User: The target is a UspA domain-containing protein from Actinosynnema.

Target sequence: MNIGAIVVGVDGSERCRKALAWAMDEAVAQGRPLHVVNAWELCDEGERVSRARSVALVERLLRQVCDGRDVVPEVVRHSVRGCASEVLSRRARGQAMLVLGEEGKVSASAPVVVAPAPRGPVD

Starting binder: MKKFSLELVEKKDYFSLRLYNKKGKLIGSVVLEKDTGLMSQSFAYGKGLKFLKPDISNNPEETIKDAIKKLKKEFKKFKKEDVDLDKLIEEALN

Here is the predicted structure of the unmutated complex.
């Protein structure tokens, strides 16, 4: 039986990094795969460079979020050419959840969750 | 009696090779992205997320074999048990 994934959209912002962290914790808690999606657009240097930048961005964010974590879910990376809203909507179709760092104009058949602000004591 | 099971999942954009314990809990996986050829390895027991640098641009079948080899190596390290992964893989592919 296929289990739906938690899908999270990332763009390199601090909000998206926090959304990735939240989505990873949720994926572990629910026992679901985590799909990390970056939508990229063609740059002047061509498709190979554009894709490489997206891959590097996603890898950097994952290294930051996974630092110090012993338990992680299955992670699938998607560096996809296209408009972010269309890419995220398409990737979330049939999945358990779409997580975003901030409210956006994404319409999806899966529940859309805007990751909450982190909680912590102020020292 | 089997202690572990292995599942090869093919999706449009990626392969996932998943290792489960006898209770059906995922304990590790290797994901191979078809478009980029990138590979990563996840452990639910610990050891976090690892990015793998295989030479996978040449042949998808060899890429899957390399992923299986790496998962087998990490599993032995993790469990210190001589599990017949070749038999488990064959069963999972059938």
């Amino acid at each position: 039986m296929n289990i739906g994934a938690i899908v999270v959209g990332v763009d390199g912002s601090e909000r998206c990094r926090k959304a990735l962290a939240w989505a990873m914790d949720e994926a572990v808690a629910q026992g679901r795969p985590l799909h990390v999606v970056n939508a990229w657009e063609l740059c002047d240097e061509g498709e190979r460079v554009s894709r490489a930048r997206s891959v590097a961005l996603v890898e950097r964010l994952l290294r930051q979020v996974c630092d110090g974590r012993d338990v992680v879910p299955e992670v699938v990376r998607h560096s996809v050419r296209g408009c972010a809203s269309e890419v995220l909507s398409r990737r979330a179709r049939g999945q358990a959840m779409l997580v975003l760092g901030e409210e956006g104009k994404v319409s999806a058949s899966a529940p859309v969750v805007v990751a909450p602000a982190p909680r912590g004591p102020v020292d | 009696m089997k202690k572990f099971s292995l599942e090869l999942v093919e999706k449009k954009d990626y392969f996932s090779l998943r290792l489960y314990n006898k209770k059906g809990k995922l304990i590790g996986s290797v994901v191979l992205e078809k478009d980029t050829g990138l590979m990563s390895q996840s452990f639910a027991y610990g050891k976090g997320l690892k990015f793998l640098k295989p030479d996978i641009s040449n042949n998808p079948e060899e890429t899957i074999k390399d992923a299986i080899k790496k998962l087998k190596k990490e599993f032995k390290k993790f469990k210190k048990e001589d599990v017949d992964l070749d038999k488990l893989i064959e069963e999972a592919l059938n």

All structures and binding outcomes here come from computation, not experiment.

How is Leu26Lys + Tyr45Lys + Gly48Lys predicted to change the binder's engagement with the target?

Expert: In the binder's loops, Leu26 grazes target Glu74, Tyr45 brushes target Asp70 and Val71, and Gly48 shares a backbone hydrogen bond with that aspartate. The candidate is predicted to weaken engagement, so the starting design remains the current lead. No reliable pose emerges. Losing a flexible glycine may strain the loop, but no single change can be blamed.

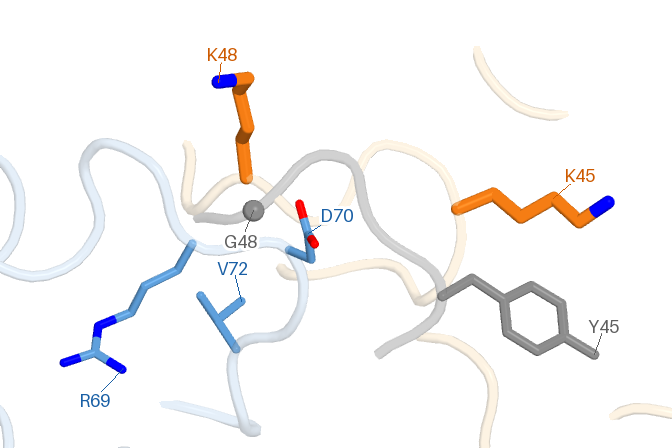
Gly48Lys and Tyr45Lys near target Arg69, Asp70 and Val72, with old side chains gray, new ones orange and target residues blue. Only one of the repeated predictions is pictured each time, with dashes for its possible hydrogen bonds; only those that persist from model to model count as bonds in the text.

User: Is Phe51Leu tolerated without loss of predicted affinity?

Expert: Phe51, on the binder's fifth strand, rests against the target's helical Glu59, Leu62 and Arg63, plus its Arg77. The change is tolerated, with predicted affinity unchanged, but is not kept. Leucine reaches the same partners and adds a backbone hydrogen bond to target Arg63, suggesting that a hydrophobic side chain suffices without a ring.

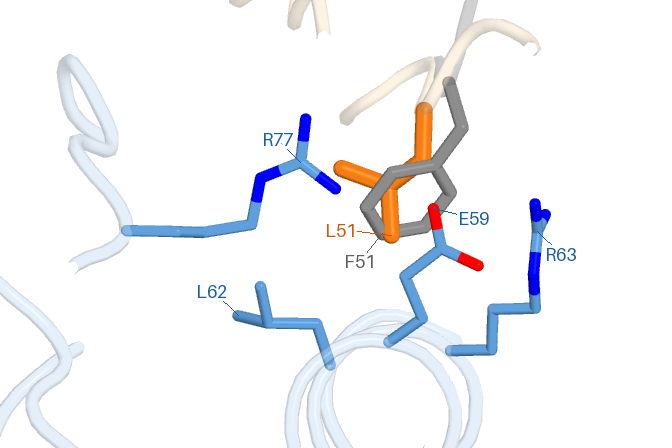
Phe51Leu among target Glu59, Leu62, Arg63 and Arg77.

User: If Tyr45Phe were built, would it beat the current lead?

Expert: The loop tyrosine only skims target Asp70 and Val71. The two designs are expected to be even, so the lead stands. Phenylalanine makes no lasting contact, and the hydroxyl seems to contribute little.

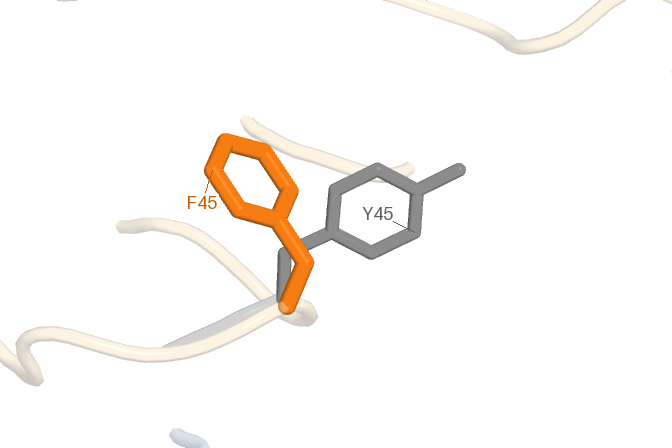
Tyr45Phe, with no target residue close enough to draw.

User: Would Ser40Thr be expected to raise or lower binding?

Expert: Ser40, on the binder's fourth strand, lightly touches target Val75 and Arg77. The change is expected to raise binding, and this candidate becomes the current lead. Threonine nestles against target Val75 and hydrogen-bonds to Arg77, although binder Met39 loses its backbone bond to that arginine. The added methyl probably supplies packing while the hydroxyl serves the polar partner, and threonine generally suits strands.

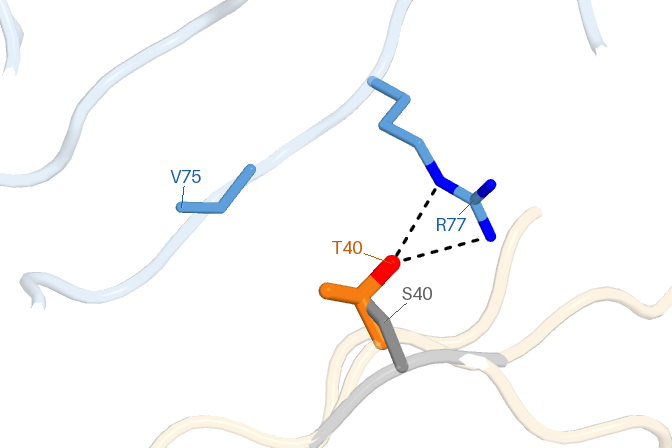
Ser40Thr beside target Val75 and Arg77.

User: Which is predicted to bind more tightly, Leu38Lys or the current lead?

Expert: Leu38, on the same strand, grazes target Val55 and Arg77. The current lead is predicted to bind far more tightly. Lysine finds no stable partner and the binder shifts, separating its Asp13 from target Arg91 and its Tyr14 from target His35 and His78. Repulsion from target Arg77 is a plausible cause.

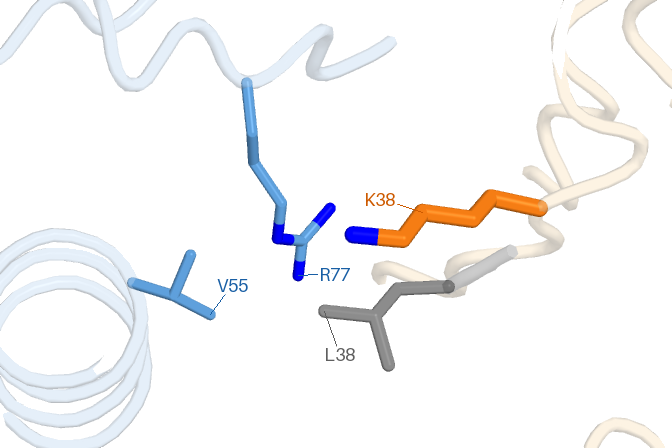
Leu38Lys near target Val55 and Arg77.

User: How would Leu26Phe + Leu52Phe + Lys80Gly affect predicted engagement?

Expert: Binder Leu26 brushes target Glu74, while the fifth-strand leucine and loop lysine have no regular partners. Modelled engagement is unchanged, and the candidate is set aside. Phe26 lies against target Pro73 and Glu74, but the extra contact brings no net gain in this combination.

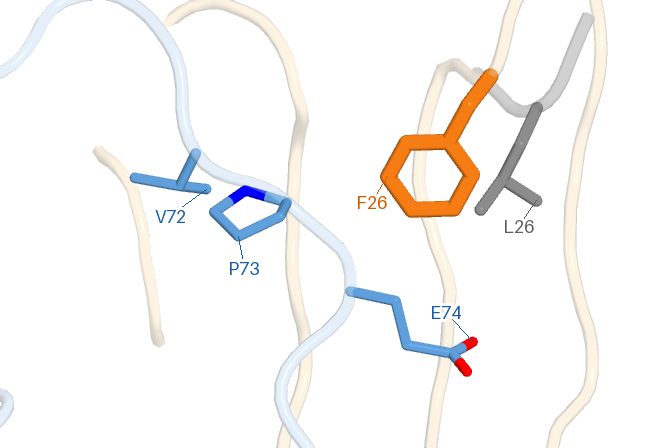
Leu26Phe beside target Val72, Pro73 and Glu74.

User: Is Asp13Asn + Arg18Trp + Ala44Gly tolerated?

Expert: Binder Asp13, in a loop, hydrogen-bonds to target His78 and forms a salt bridge with target Arg91. Binder Arg18, on the second strand, pairs with target Glu74, and the loop alanine skims target Asp70 and Val71. Predicted affinity falls sharply, so the lead stays. No dependable pose remains. Removing the salt-bridging charges is a likely reason, though glycine may also loosen the loop.

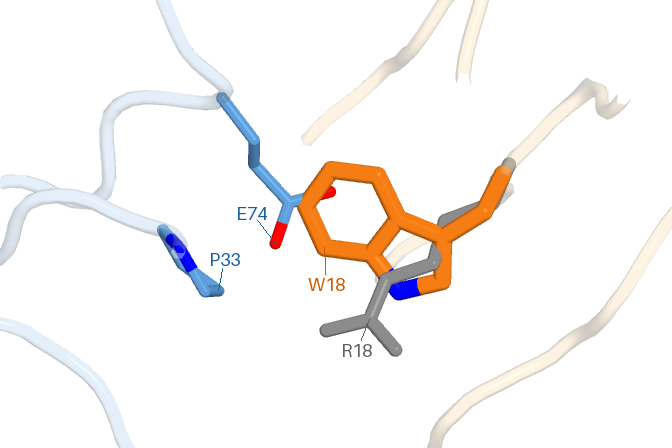
Arg18Trp laid onto the earlier design's pose, near target Pro33 and Glu74.

User: Would Leu38Lys + Thr40Ser + Lys47Phe beat the current lead?

Expert: Binder Leu38 grazes target Val55 and Arg77, Thr40 engages target Val75 and Arg77, and the loop lysine brushes target Asp70. The candidate is expected to fall far short and is dropped. Its placement is uncertain, but it repeats the harmful Leu38Lys and undoes the helpful threonine, which probably explains much of the loss.

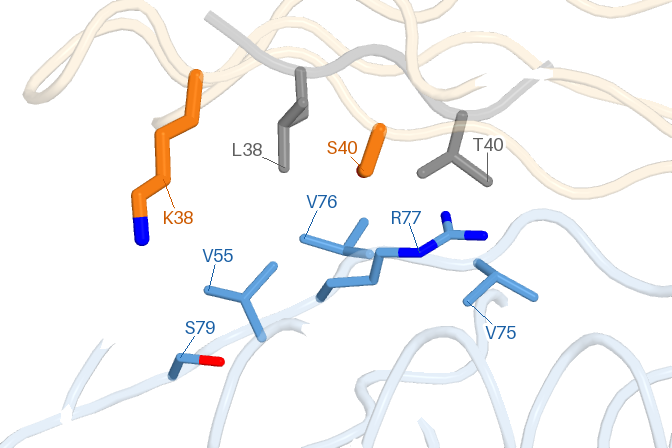
Thr40Ser and Leu38Lys near target Val55, Val75 and Arg77.

User: Is Leu26Phe + Leu38Asn + Pro60Lys expected to raise or lower binding?

Expert: Binder Leu26 has slight contact with target Glu74, as Leu38 does with target Val55 and Arg77. Pro60, in the binder's first helix, has none that lasts. Predicted binding rises, and all three changes enter the current lead. Phe26 covers target Pro73 and Glu74, Asn38 keeps the light contacts, and binder Met39 regains its backbone bond to target Arg77. Aromatic rings suit proline, but Phe26 also appeared in a tied candidate, so the credit belongs to the combination.

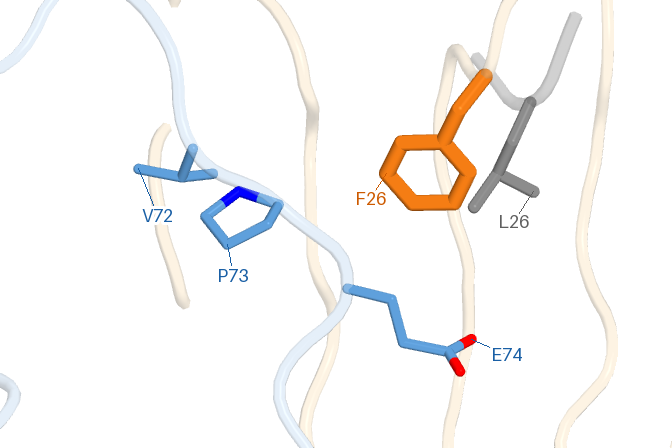
Leu26Phe with target Val72, Pro73 and Glu74.

User: Compare Glu7Gln + Arg18Gln + Ala44Glu with the current lead: which is expected to bind more tightly?

Expert: Glu7, on the binder's first strand, grazes target Met1 and Asn2. Binder Arg18 forms its salt bridge with target Glu74, and Ala44 bonds backbone to backbone with target Val72. The lead wins by a wide predicted margin. The candidate cannot be placed reliably. Losing the arginine is again a suspect, though that change is not isolated.

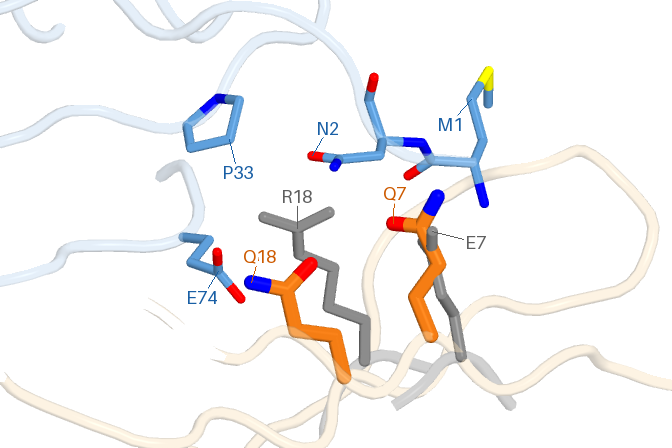
Arg18Gln and Glu7Gln laid onto the earlier design's pose, near target Met1, Asn2, Pro33 and Glu74.

User: What would Lys11Glu + Ser42Phe + Phe51Tyr do to modelled engagement?

Expert: The loop lysine brushes target Asn2, and the fourth-strand serine hydrogen-bonds to the backbone of target Pro73 and Val75. Binder Phe51 meets target Glu59, Leu62, Arg63 and Arg77. Computed engagement weakens greatly, so the lead holds. The pose shifts, with Phe42 against target Val72 and Val75, and Tyr51 keeping only target Glu59 and Leu62. A bulky ring replacing the small hydrogen-bonding serine may pry the strands apart.

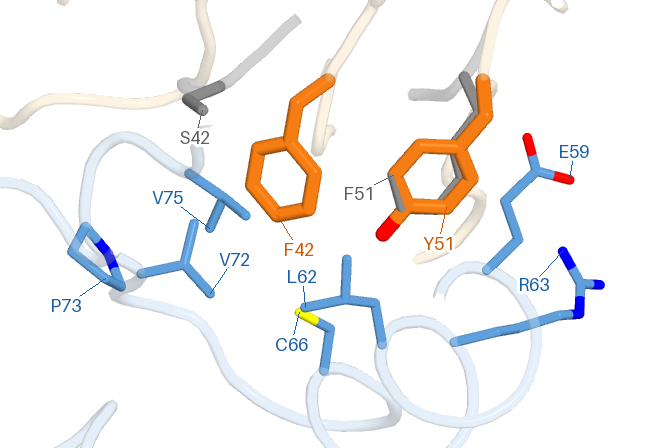
Phe51Tyr and Ser42Phe near target Glu59, Leu62, Val72 and Val75.

User: Can the binder take Gly28Met without losing computed affinity?

Expert: This third-strand glycine has no consistent target contact. Predicted affinity stays level, and the change is not adopted. Methionine finds no partner either, which may explain the tie despite some rearranged contacts elsewhere.

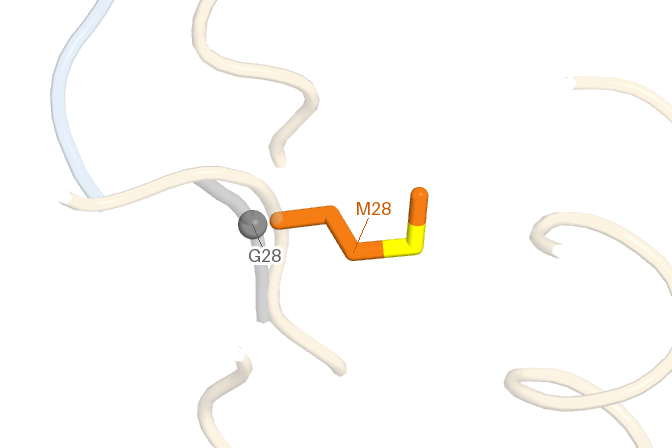
Gly28Met, with no target residue within drawing range.

User: If built, would Glu7Asp + Ser16Ala + Phe43Val outdo the current lead?

Expert: Binder Ser16, on the second strand, hydrogen-bonds to target Glu74. Glu7 skims target Met1 and Asn2, and fourth-strand Phe43 grazes target Val72. The candidate is predicted to fall short and is discarded. Asp7 loses contact, Val43 still grazes its partner, and Ala16 only brushes the glutamate. The missing serine hydroxyl may well contribute.

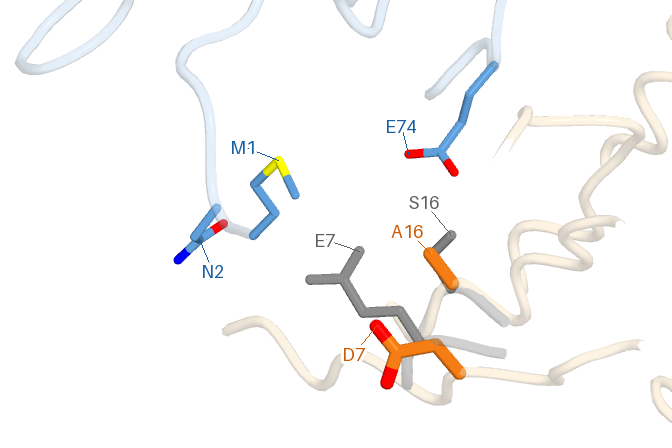
Ser16Ala and Glu7Asp near target Met1, Asn2 and Glu74.

User: Is Phe26Gln + Tyr45Phe + Leu49Phe predicted to raise or lower binding?

Expert: Binder Phe26 covers target Pro73 and Glu74, Tyr45 brushes target Asp70, and fifth-strand Leu49 sits among target Leu62, Cys66, Val72 and Val75. Expected binding drops, leaving the lead in place. Gln26 trades packing for a hydrogen bond to target Glu74, while binder Ser29 loses its own bond there. Phe49 keeps leucine's partners and also reaches target Met24. Lost ring packing or crowding of the hydrophobic patch could be responsible.

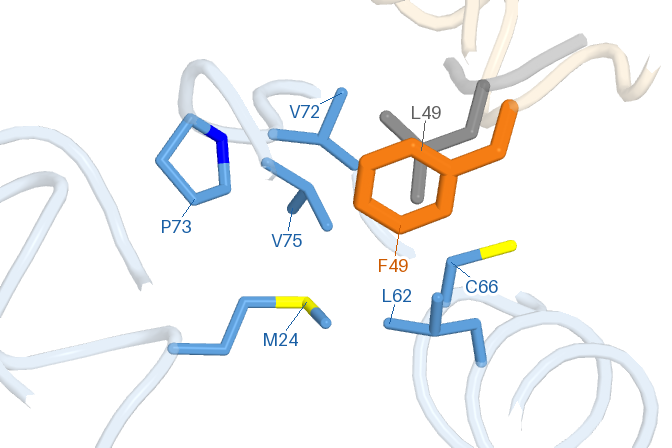
Leu49Phe among target Met24, Leu62, Cys66, Val72 and Val75.

User: Which is modelled as the tighter binder, Glu90Lys or the current lead?

Expert: Glu90, in the binder's second helix, has no lasting target partner. The two look equivalent in the predictions, so the lead stays. Lysine is also unengaged, which probably makes the charge reversal harmless.

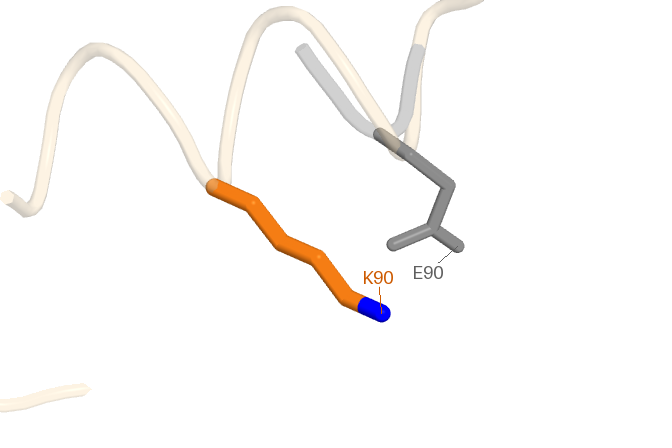
Glu90Lys, with the old binder laid onto the new pose and no target residue close enough to show.

User: How would Lys2Glu + Glu33Asp + Lys80Gly alter computed engagement?

Expert: Glu33, on the binder's third strand, forms a salt bridge with target Arg77, while neither loop lysine holds the target. Predicted engagement strengthens, making this candidate the current lead. Asp33 merely grazes the arginine, and Glu2 and Gly80 have no steady partners, so the contacts do not explain the gain.

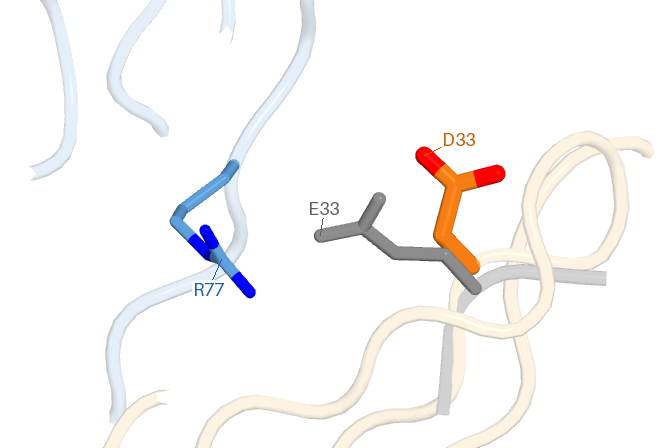
Glu33Asp beside target Arg77.

User: Is Gln41Lys + Leu52Phe + Asp55Asn tolerated?

Expert: These residues, in the binder's fourth strand, fifth strand and a loop, make no persistent target contact. Much of the predicted affinity is lost, so the lead stands. The replacements also lack partners, but binder Ala44 loses its backbone bond to target Val72, and binder Tyr45 its packing against target Val71. The effect may be indirect, perhaps through added positive charge or altered strand geometry.

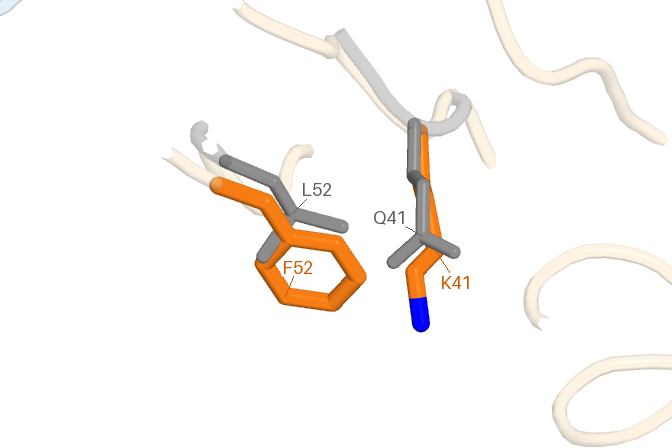
Gln41Lys and Leu52Phe, with no target residue near enough to draw.

User: Would an Ala92Leu candidate beat the current lead?

Expert: Ala92, in the binder's second helix, has no regular target contact. The candidate is expected to fall short and is not kept. Leucine makes no lasting contact either, so the interface offers no clear explanation.

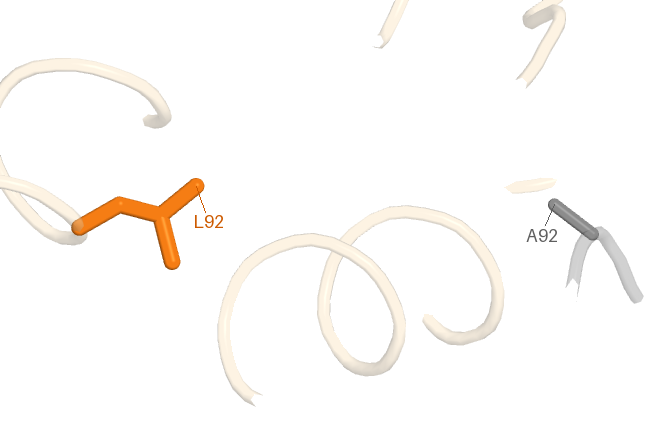
Ala92Leu, with the old binder laid onto the new pose and no target residue in range.

User: Would Phe75Tyr be expected to raise or lower binding?

Expert: This binder loop residue has no stable target partner. The change lowers predicted binding, and the lead is retained. Tyrosine has no partner either. Its hydroxyl might disturb the binder's own packing, but the contacts give no answer.

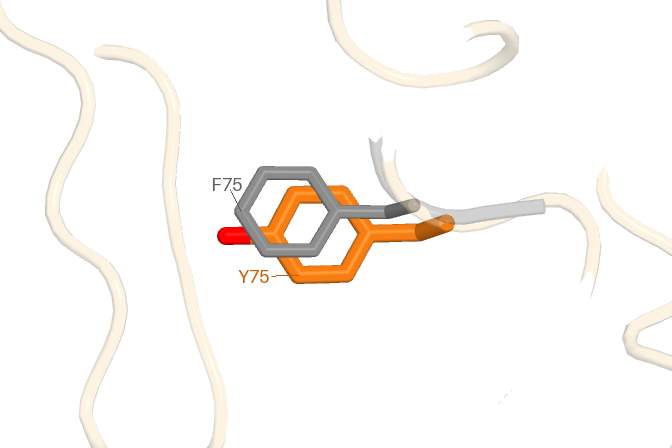
Phe75Tyr, with no target residue close enough to appear.

User: Which design is best overall?

Expert: The current lead, carrying Lys2Glu + Leu26Phe + Glu33Asp + Leu38Asn + Ser40Thr + Pro60Lys + Lys80Gly, is predicted to bind far better than the start, and its interface is modelled with confidence.

Final binder: MEKFSLELVEKKDYFSLRLYNKKGKFIGSVVLDKDTGNMTQSFAYGKGLKFLKPDISNNKEETIKDAIKKLKKEFKKFKGEDVDLDKLIEEALN

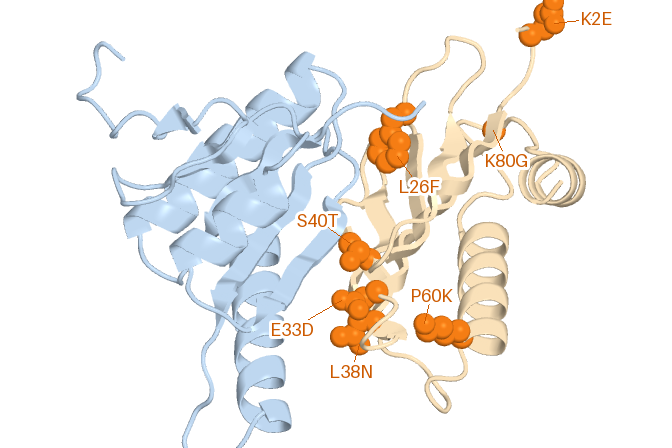
The final complex, with the target pale blue, the binder pale orange and side chains that differ from the start as orange spheres.

User: What does this target want from a binder?

Expert: The predictions favor a binder that follows the target from Asp70 to His78, with backbone hydrogen bonds from binder Met39, Ala44 and Gly46. Small hydroxyl side chains suit this edge: binder Ser42 bonds to the backbone of target Val75, and binder Thr40, the only gain traced to a single change, engages target Val75 and Arg77.

They also favor surrounding target Glu74 with the binder's positive Arg18 and hydrogen-bonding Ser16 and Ser29, and offering the acidic binder Asp13 to target His78 and Arg91. Hydrophobic binder Leu49 and Phe51 cover the helix around target Leu62, with leucine an adequate substitute at 51. Further packing comes from binder Tyr14 and Val31 at target Val76, and binder Phe26 at target Pro73.

The predictions disfavor lysine at binder position 38 and, on evidence from combined changes, bulk at 42 or loss of the polar groups at 13, 16 and 18. Positions without target contacts also need care, since Ala92Leu and Phe75Tyr each lower predicted binding.